The target was a thioesterase domain-containing protein from Actinomycetota.

Target sequence: MVESSTVDFGFSTEVKVRFAETDAQGIAHHAVYLVWFEVARIEYLARFRGGYPALQAEGIEALTLDANVSFRAPARFDDRLVISARCGDVRGARFRFDYRVERNGELIAEGWTGHACADASTLKPTRVPVWLVEAISEVEG

Starting nanobody, numbered sequentially along the chain: QVQLQESGGGLVQPGGSLRLSCAASGSVSNIVSMGWYRQPPGKQREWVATIYRKGKLDYADSVKGRFAISRDNAKNTVYLQMNDLKPEDTAVYYCNATMRSGSSWGQGTQVTVSS

Folding the sequences together gives this model.
């Protein structure tokens, strides 16, 4: 088991678990974590020229290629969750996000998503734009 | 927490100039970059310009050559000098500060360019 608690996160956002996201026992459905990851990723990137719209203006789509979620404790209706995100491992067309989901400092879940920039018209891989690589480097240091 | 206060908006004729100011207070040492966004009437907010902590400047294509972003570090203030203003520059202009932890927005200042 990789000890993900050693990963340093600077960026976070908050979500509140909605009733529609829970099962009959009031526990958040496992698929919802991918949605929460996406919320954090979009907000993370929005800091850089507004995020996805800037990529789209250059004819670039950011595709999700794979995802992983490890569940540590249940999240329940009306919990306030802190979703931390970091972007690393930017190589050519590829980049990776890592996430932690916490409630009052308790680890609820953690995981990652893998992505690639692609030409919007052909869907062939294209390099992550230099301005985005540099912007990520400024916040991740 | 970073707080931002914009000023300098107003009414100007086409071809005119305005200078916007954005004073940052609070945890200003955490700021990685500052910039401006604008929201034209009935349209989505769009990026205008950014100044990074190390001094790099970056501009949207629609404003290159007409707008200039600058910073006074002693006052924690960023400026947007807007020259050769056009009716399509009419918008609410928002200051933004980016940190490792997130971002902060000002309340906006109105710029109206009318003939």
């Amino acid at each position: 088991m990789v000890e993900s608690s050693t990963v340093d996160f600077g960026f976070s956002t908050e979500v509140k678990v909605r009733f529609a996201e829970t099962d009959a026992q009031g526990i958040a459905h496992h698929a919802v974590y991918l949605v929460w990851f996406e919320v954090a990723r979009i907000e993370y990137l929005a800091r850089f020229r507004g995020g996805y719209p800037a990529l789209q203006a250059e004819g670039i789509e950011a595709l999700t290629l794979d995802a992983n979620v490890s569940f540590r404790a249940p999240a329940r209706f009306d919990d306030r969750l802190v979703i931390s995100a970091r972007c690393g491992d930017v190589r050519g067309a590829r980049f990776r996000f890592d996430y932690r989901v916490e409630r009052n400092g308790e680890l609820i879940a953690e995981g990652w998503t893998g992505h690639a920039c692609a030409d919007a018209s052909t869907l062939k891989p294209t390099r992550v734009p230099v301005w985005l690589v540099e912007a990520i480097s400024e916040v991740e240091g | 927490q970073v707080q931002l206060q914009e000023s300098g908006g107003g009414l100007v004729q086409p071809g005119g100039s305005l200078r916007l100011s954005c004073a940052a207070s609070g945890s200003v040492s955490n700021i990685v970059s500052m910039g401006w966004y604008r929201q034209p009437p009935g349209k989505q907010r769009e990026w205008v310009a950014t100044i990074y902590r190390k001094g790099k400047l970056d501009y949207a294509d629609s404003v290159k050559g007409r707008f200039a972003i600058s910073r006074d570090n002693a006052k924690n203030t960023v400026y947007l000098q807007m020259n050769d203003l056009k009716p399509e520059d009419t918008a609410v202009y928002y200051c933004n500060a980016t940190m490792r932890s997130g971002s902060s927005w000002g309340q906006g200042t109105q710029v109206t360019v009318s003939s």

None of these binders was made or assayed, and all structures and outcomes are computed predictions.

## Variant 1

R to K at position 100, in the binder's CDR3, ranked about level with the starting design, which remained the incumbent. Lysine kept the backbone hydrogen bond to target R47 and the packing against V139. It lost arginine's salt bridge to target D8 and hydrogen bond to the V139 backbone, suggesting that neither was essential.

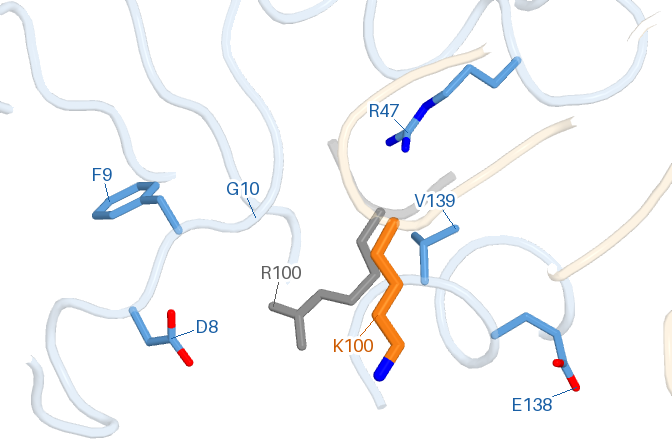
R to K at position 100, with the old side chain gray, the new one orange and target residues, including D8, R47 and V139, blue. In every panel, a dashed line is a polar contact in that particular model; the text counts only contacts that most of the models share.

## Variant 2

R to Q at position 100 with G to N at position 102 scored far below the incumbent. The pair removed a positive charge and a glycine from CDR3. No reliable binding pose emerged, and neither substitution could be singled out as the cause.

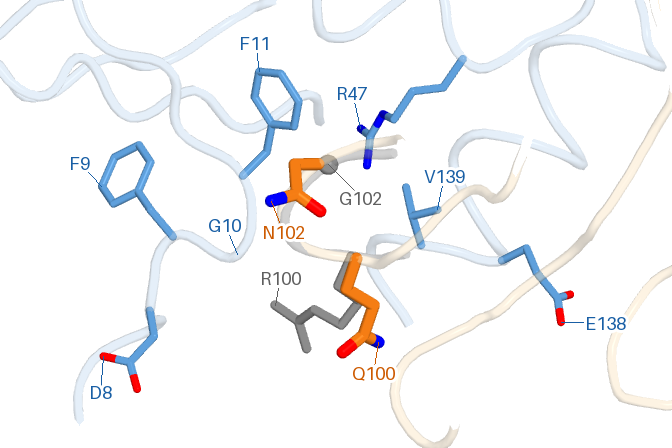
R to Q at position 100 and G to N at position 102, with target D8, F11, R47 and V139.

## Variant 3

G to A at position 102 alone ranked far worse. Like glycine, alanine only grazed target F11 and R47, so the contacts did not explain the drop. The loop may need a backbone conformation that glycine adopts more easily than other residues.

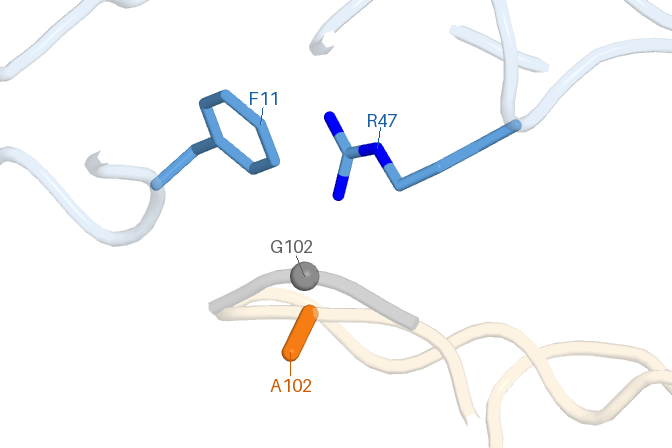
G to A at position 102, beside target F11 and R47.

## Variant 4

S to Y at position 101, also in CDR3, was expected to hurt binding. Serine lay loosely against target G10, F11, S12 and R47, and tyrosine engaged them no more closely. The ring apparently added bulk without finding a surface to pack against.

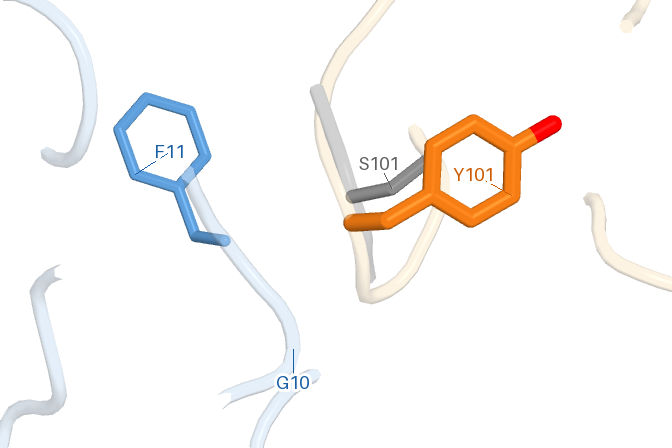
S to Y at position 101, near target G10 and F11.

## Variant 5

With G to W at position 102, the design ranked far worse. Glycine had sat at the edge of target F11 and R47, whereas the variant could not be placed on the target with confidence. Since even alanine was costly, the loss of glycine may have mattered as much as the size of tryptophan.

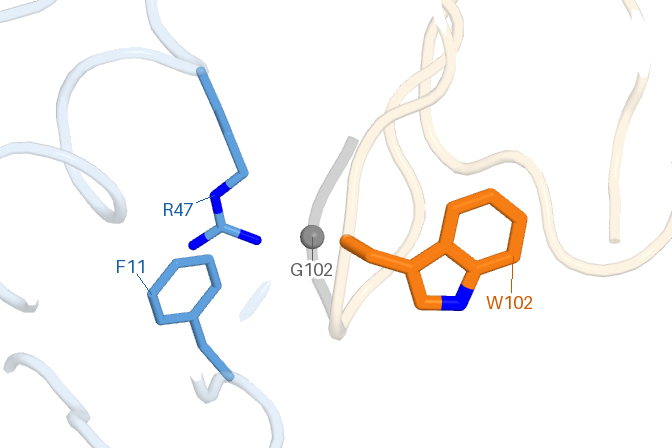
G to W at position 102, with target F11 and R47.

## Variant 6

D to E at position 58, in CDR2, combined with G to D at position 102, scored below the incumbent. Binder E58 preserved the salt bridge to target R49 but came near the like-charged target E134. Binder D102 made only glancing contact with target F11 and R47. The earlier results made the glycine substitution the likelier cause.

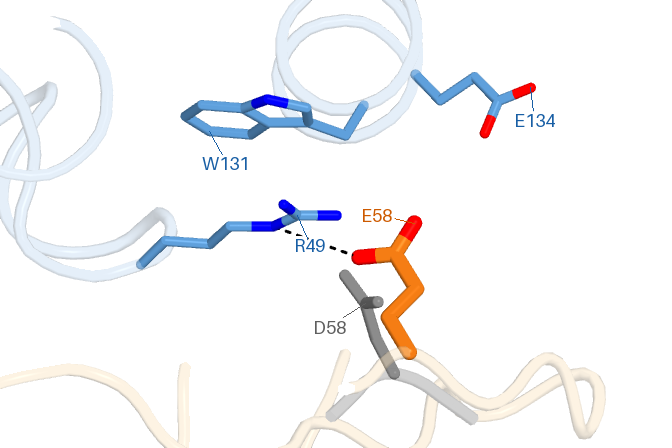
D to E at position 58, with target R49, W131 and E134.

## Variant 7

R to F at position 100 ranked far worse. Arginine had linked the binder to target D8, R47 and V139, while phenylalanine yielded no dependable pose. Given the tolerance of lysine, this position appeared to favor a long, flexible, positive side chain, which would suit the acidic target residues nearby.

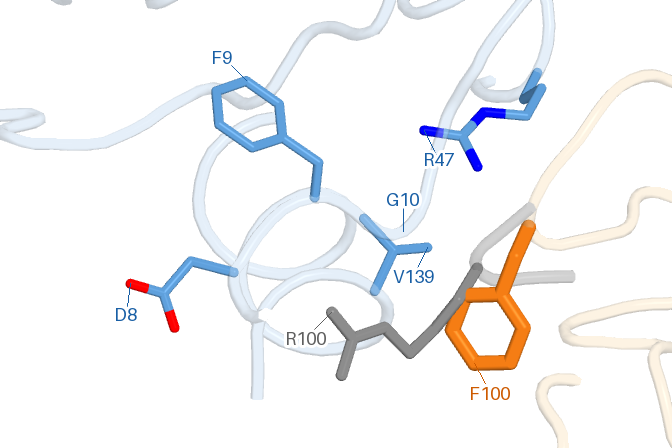
R to F at position 100, with target D8, R47 and V139.

## Variant 8

R to Y at position 100 together with G to P at position 102 ranked worse. The contacts of R100 gave way to Y100 packing against target G10 and forming a backbone-to-backbone hydrogen bond with S12, while binder P102 met target T13. Binder K54 replaced V32 against target E138, and binder S103 left target R47. These new contacts apparently did not make up for the old ones.

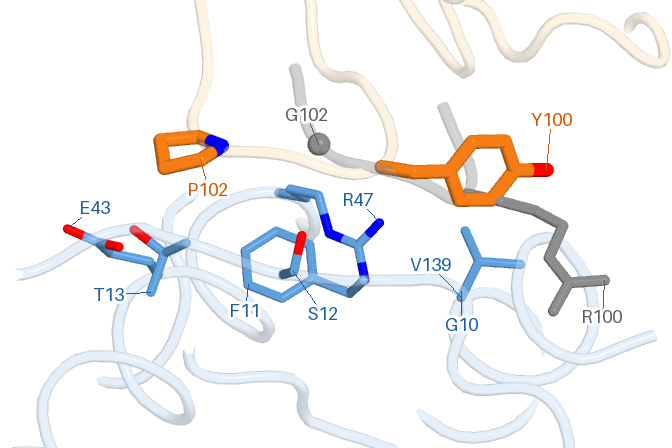
R to Y at position 100 and G to P at position 102, with target G10, S12, T13 and R47.

## Variant 9

V to I at position 32, in CDR1, left the ranking essentially unchanged and was not kept. The larger side chain still rested on target E138 and also reached V139, but binder S103 lost its packing against target R47. The gain and loss may have cancelled.

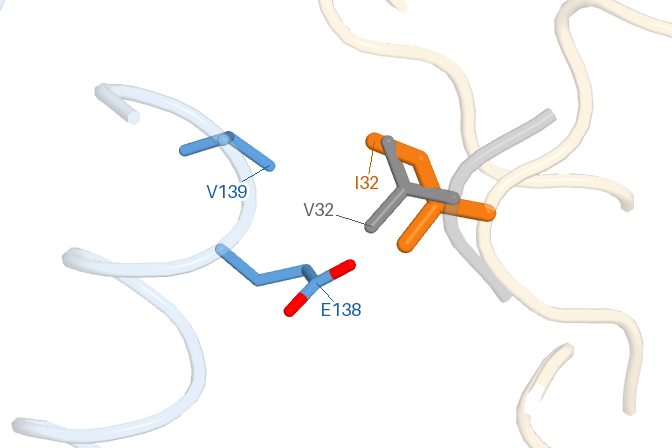
V to I at position 32, beside target E138 and V139.

## Variant 10

R to K at position 53 with D to E at position 58 ranked better, and this CDR2 variant became the incumbent. Neither residue at position 53 made lasting contact with the target. Binder E58 retained the salt bridge to target R49 despite the nearby negative charge of E134. Its longer reach may have suited that bridge, but neither substitution was tried alone.

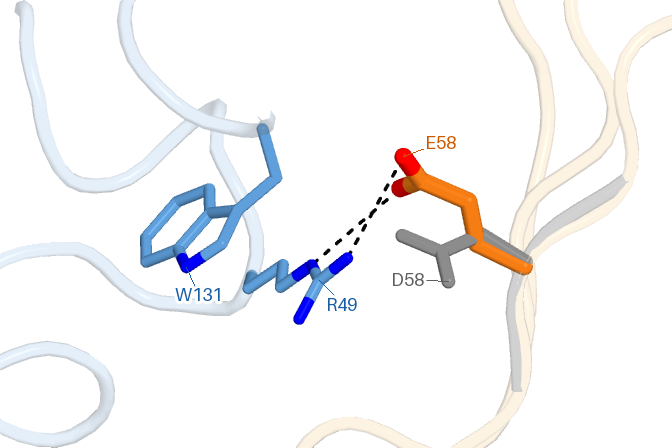
D to E at position 58, with target R49 and W131.

## Variant 11

S to Q at position 103, in CDR3, scored above the incumbent and was carried forward. Both residues lay against target R47, so no new partner accounted for the gain. The longer glutamine may have covered more of that arginine's side chain.

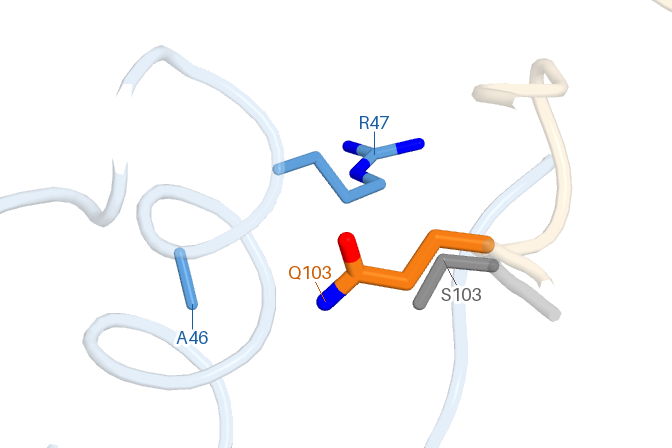
S to Q at position 103, near target A46 and R47.

## Variant 12

Y to F at position 52, in CDR2, plus R to D at position 100 scored far below the incumbent. Binder Y52 had leaned on target E138, but F52 held no stable contact. Binder D100 kept the backbone bond to target R47 and packed against V139, while the incumbent's salt bridge to D8 and packing on G10 disappeared. Both the charge reversal and the missing hydroxyl could have contributed.

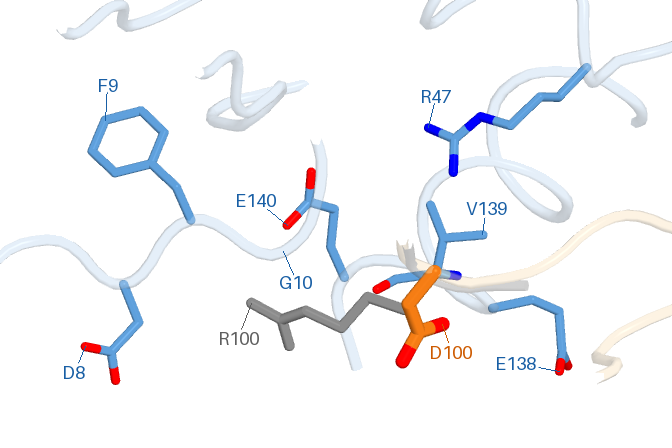
R to D at position 100, with target D8, G10, R47, V139 and E140.

## Variant 13

M to I at position 99 and G to D at position 102, both in CDR3, were together expected to hurt binding greatly. Binder I99 maintained methionine's backbone hydrogen bond to target R47, and D102 only brushed target F11 and R47, as glycine had. The contacts offered no explanation, though the result again fitted a need for glycine.

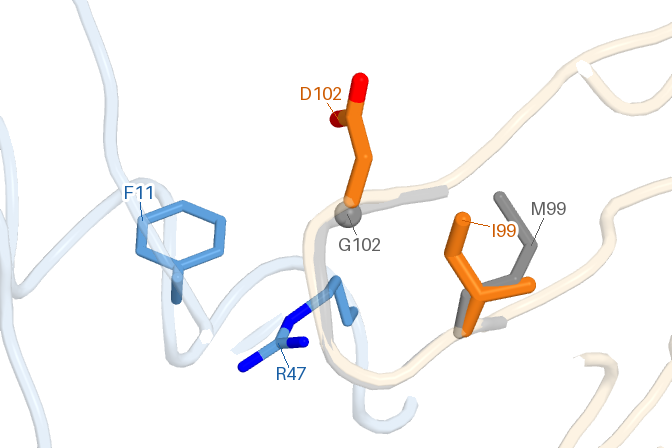
M to I at position 99 and G to D at position 102, with target F11 and R47.

## Variant 14

Pairing R to S at position 100 with G to Y at position 102 ranked far worse. Serine retained the backbone bond to target R47 but lost the contacts with D8 and G10, and tyrosine remained marginal to target F11 and R47. Binder Y52 also came away from target E138. The variant thus shed contacts and gained none in return.

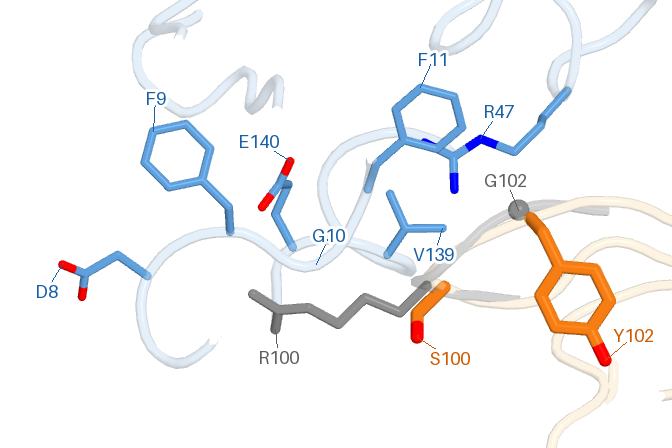
R to S at position 100 and G to Y at position 102, with target D8, G10, F11 and R47.

## Variant 15

T to V at position 98, in CDR3, was expected to help binding and gave the new incumbent. Both side chains packed against target R47. Valine has nearly the shape of threonine, with a methyl in place of the hydroxyl, and may have better matched the nonpolar stem of that arginine.

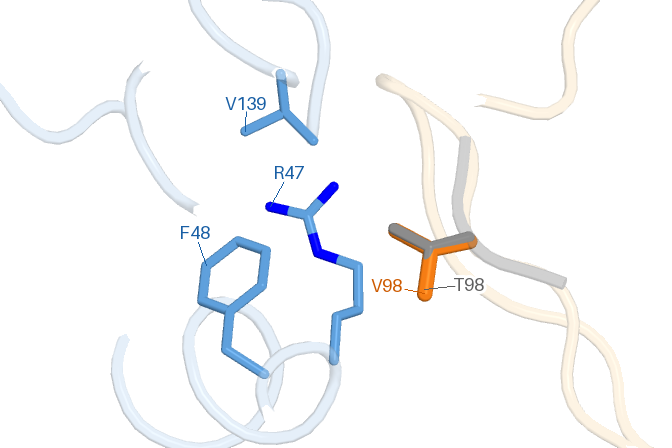
T to V at position 98, with target R47, F48 and V139.

## Variant 16

E to Q at position 58 scored on a par with the incumbent, so glutamate stayed. The salt bridge to target R49 became a hydrogen bond, and the like-charge pairing with target E134 vanished. Weaker attraction was plausibly offset by reduced repulsion.

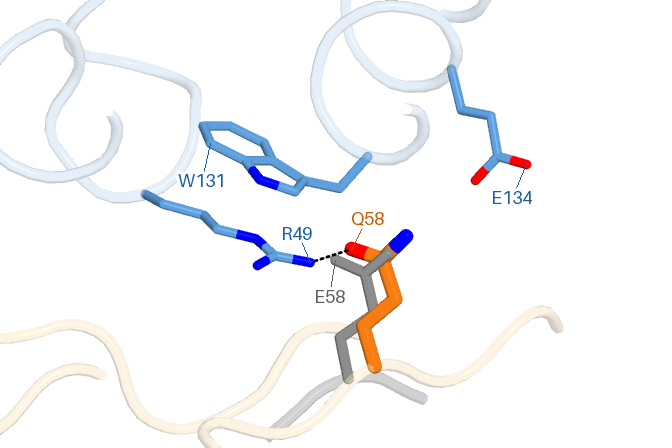
E to Q at position 58, with target R49, W131 and E134.

## Variant 17

V to Y at position 98 ranked far worse. Valine had fitted against target R47, whereas tyrosine produced no convincing pose. A site that accepted threonine and valine probably lacked room for an aromatic ring.

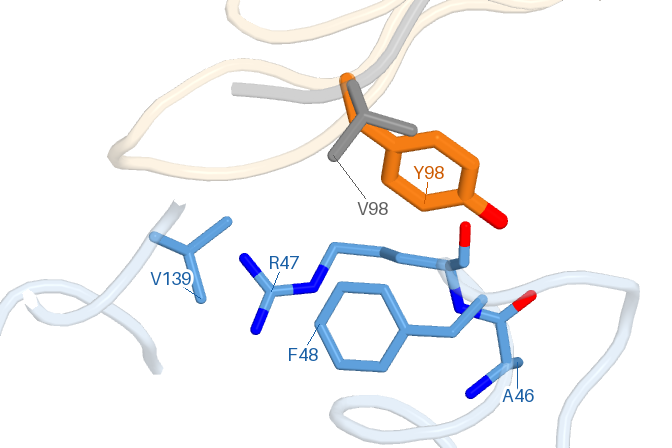
V to Y at position 98, laid onto the earlier design's pose, with target A46, R47, F48 and V139.

## What the predictions favor

The best design was variant 15, which ranked far better than the start. It carried R to K at position 53, D to E at position 58, T to V at position 98 and S to Q at position 103.

Final sequence: QVQLQESGGGLVQPGGSLRLSCAASGSVSNIVSMGWYRQPPGKQREWVATIYKKGKLEYADSVKGRFAISRDNAKNTVYLQMNDLKPEDTAVYYCNAVMRSGQSWGQGTQVTVSS

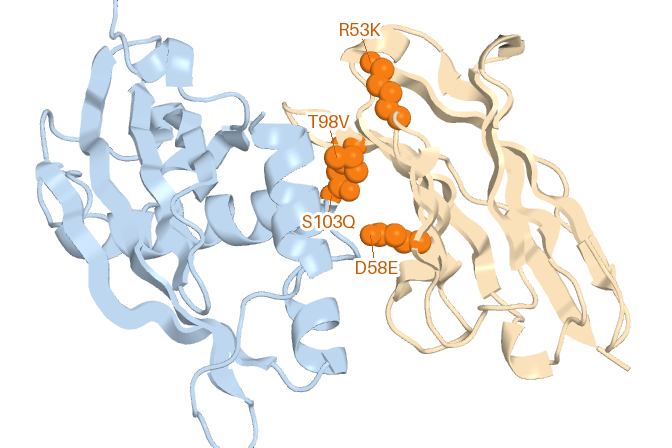
The final complex, with the target pale blue, the binder pale orange and side chains that differ from the start as orange spheres.

The confidently modelled interface centered on target R47 and R49. Binder V98 and Q103 packed against R47, while M99 and R100 made backbone hydrogen bonds to it. Target R49 lay against binder framework residues Y37 and W47 and paired with binder E58, and Y37 also hydrogen-bonded to the backbone of target R49 and G50. Along a target helix, E134 formed a salt bridge with binder K56, and E138 supported binder V32 and Y52. Binder R100 also contacted target G10 and V139, although its salt bridge to D8 was absent from the final model.

The predictions favor a binder that preserves this arrangement, with a compact nonpolar residue at position 98, arginine or lysine at 100, glycine at 102 and glutamine over serine at 103. Position 58 accepts glutamate or glutamine as a partner for target R49, and position 32 accepts valine or isoleucine. Binder Y37, W47 and K56 were never varied, so their importance rests on modelled contacts alone. The predictions argue against aromatic rings at positions 98, 100 and 101, against removing the positive charge at 100, and against replacing G102, however little that glycine touches the target.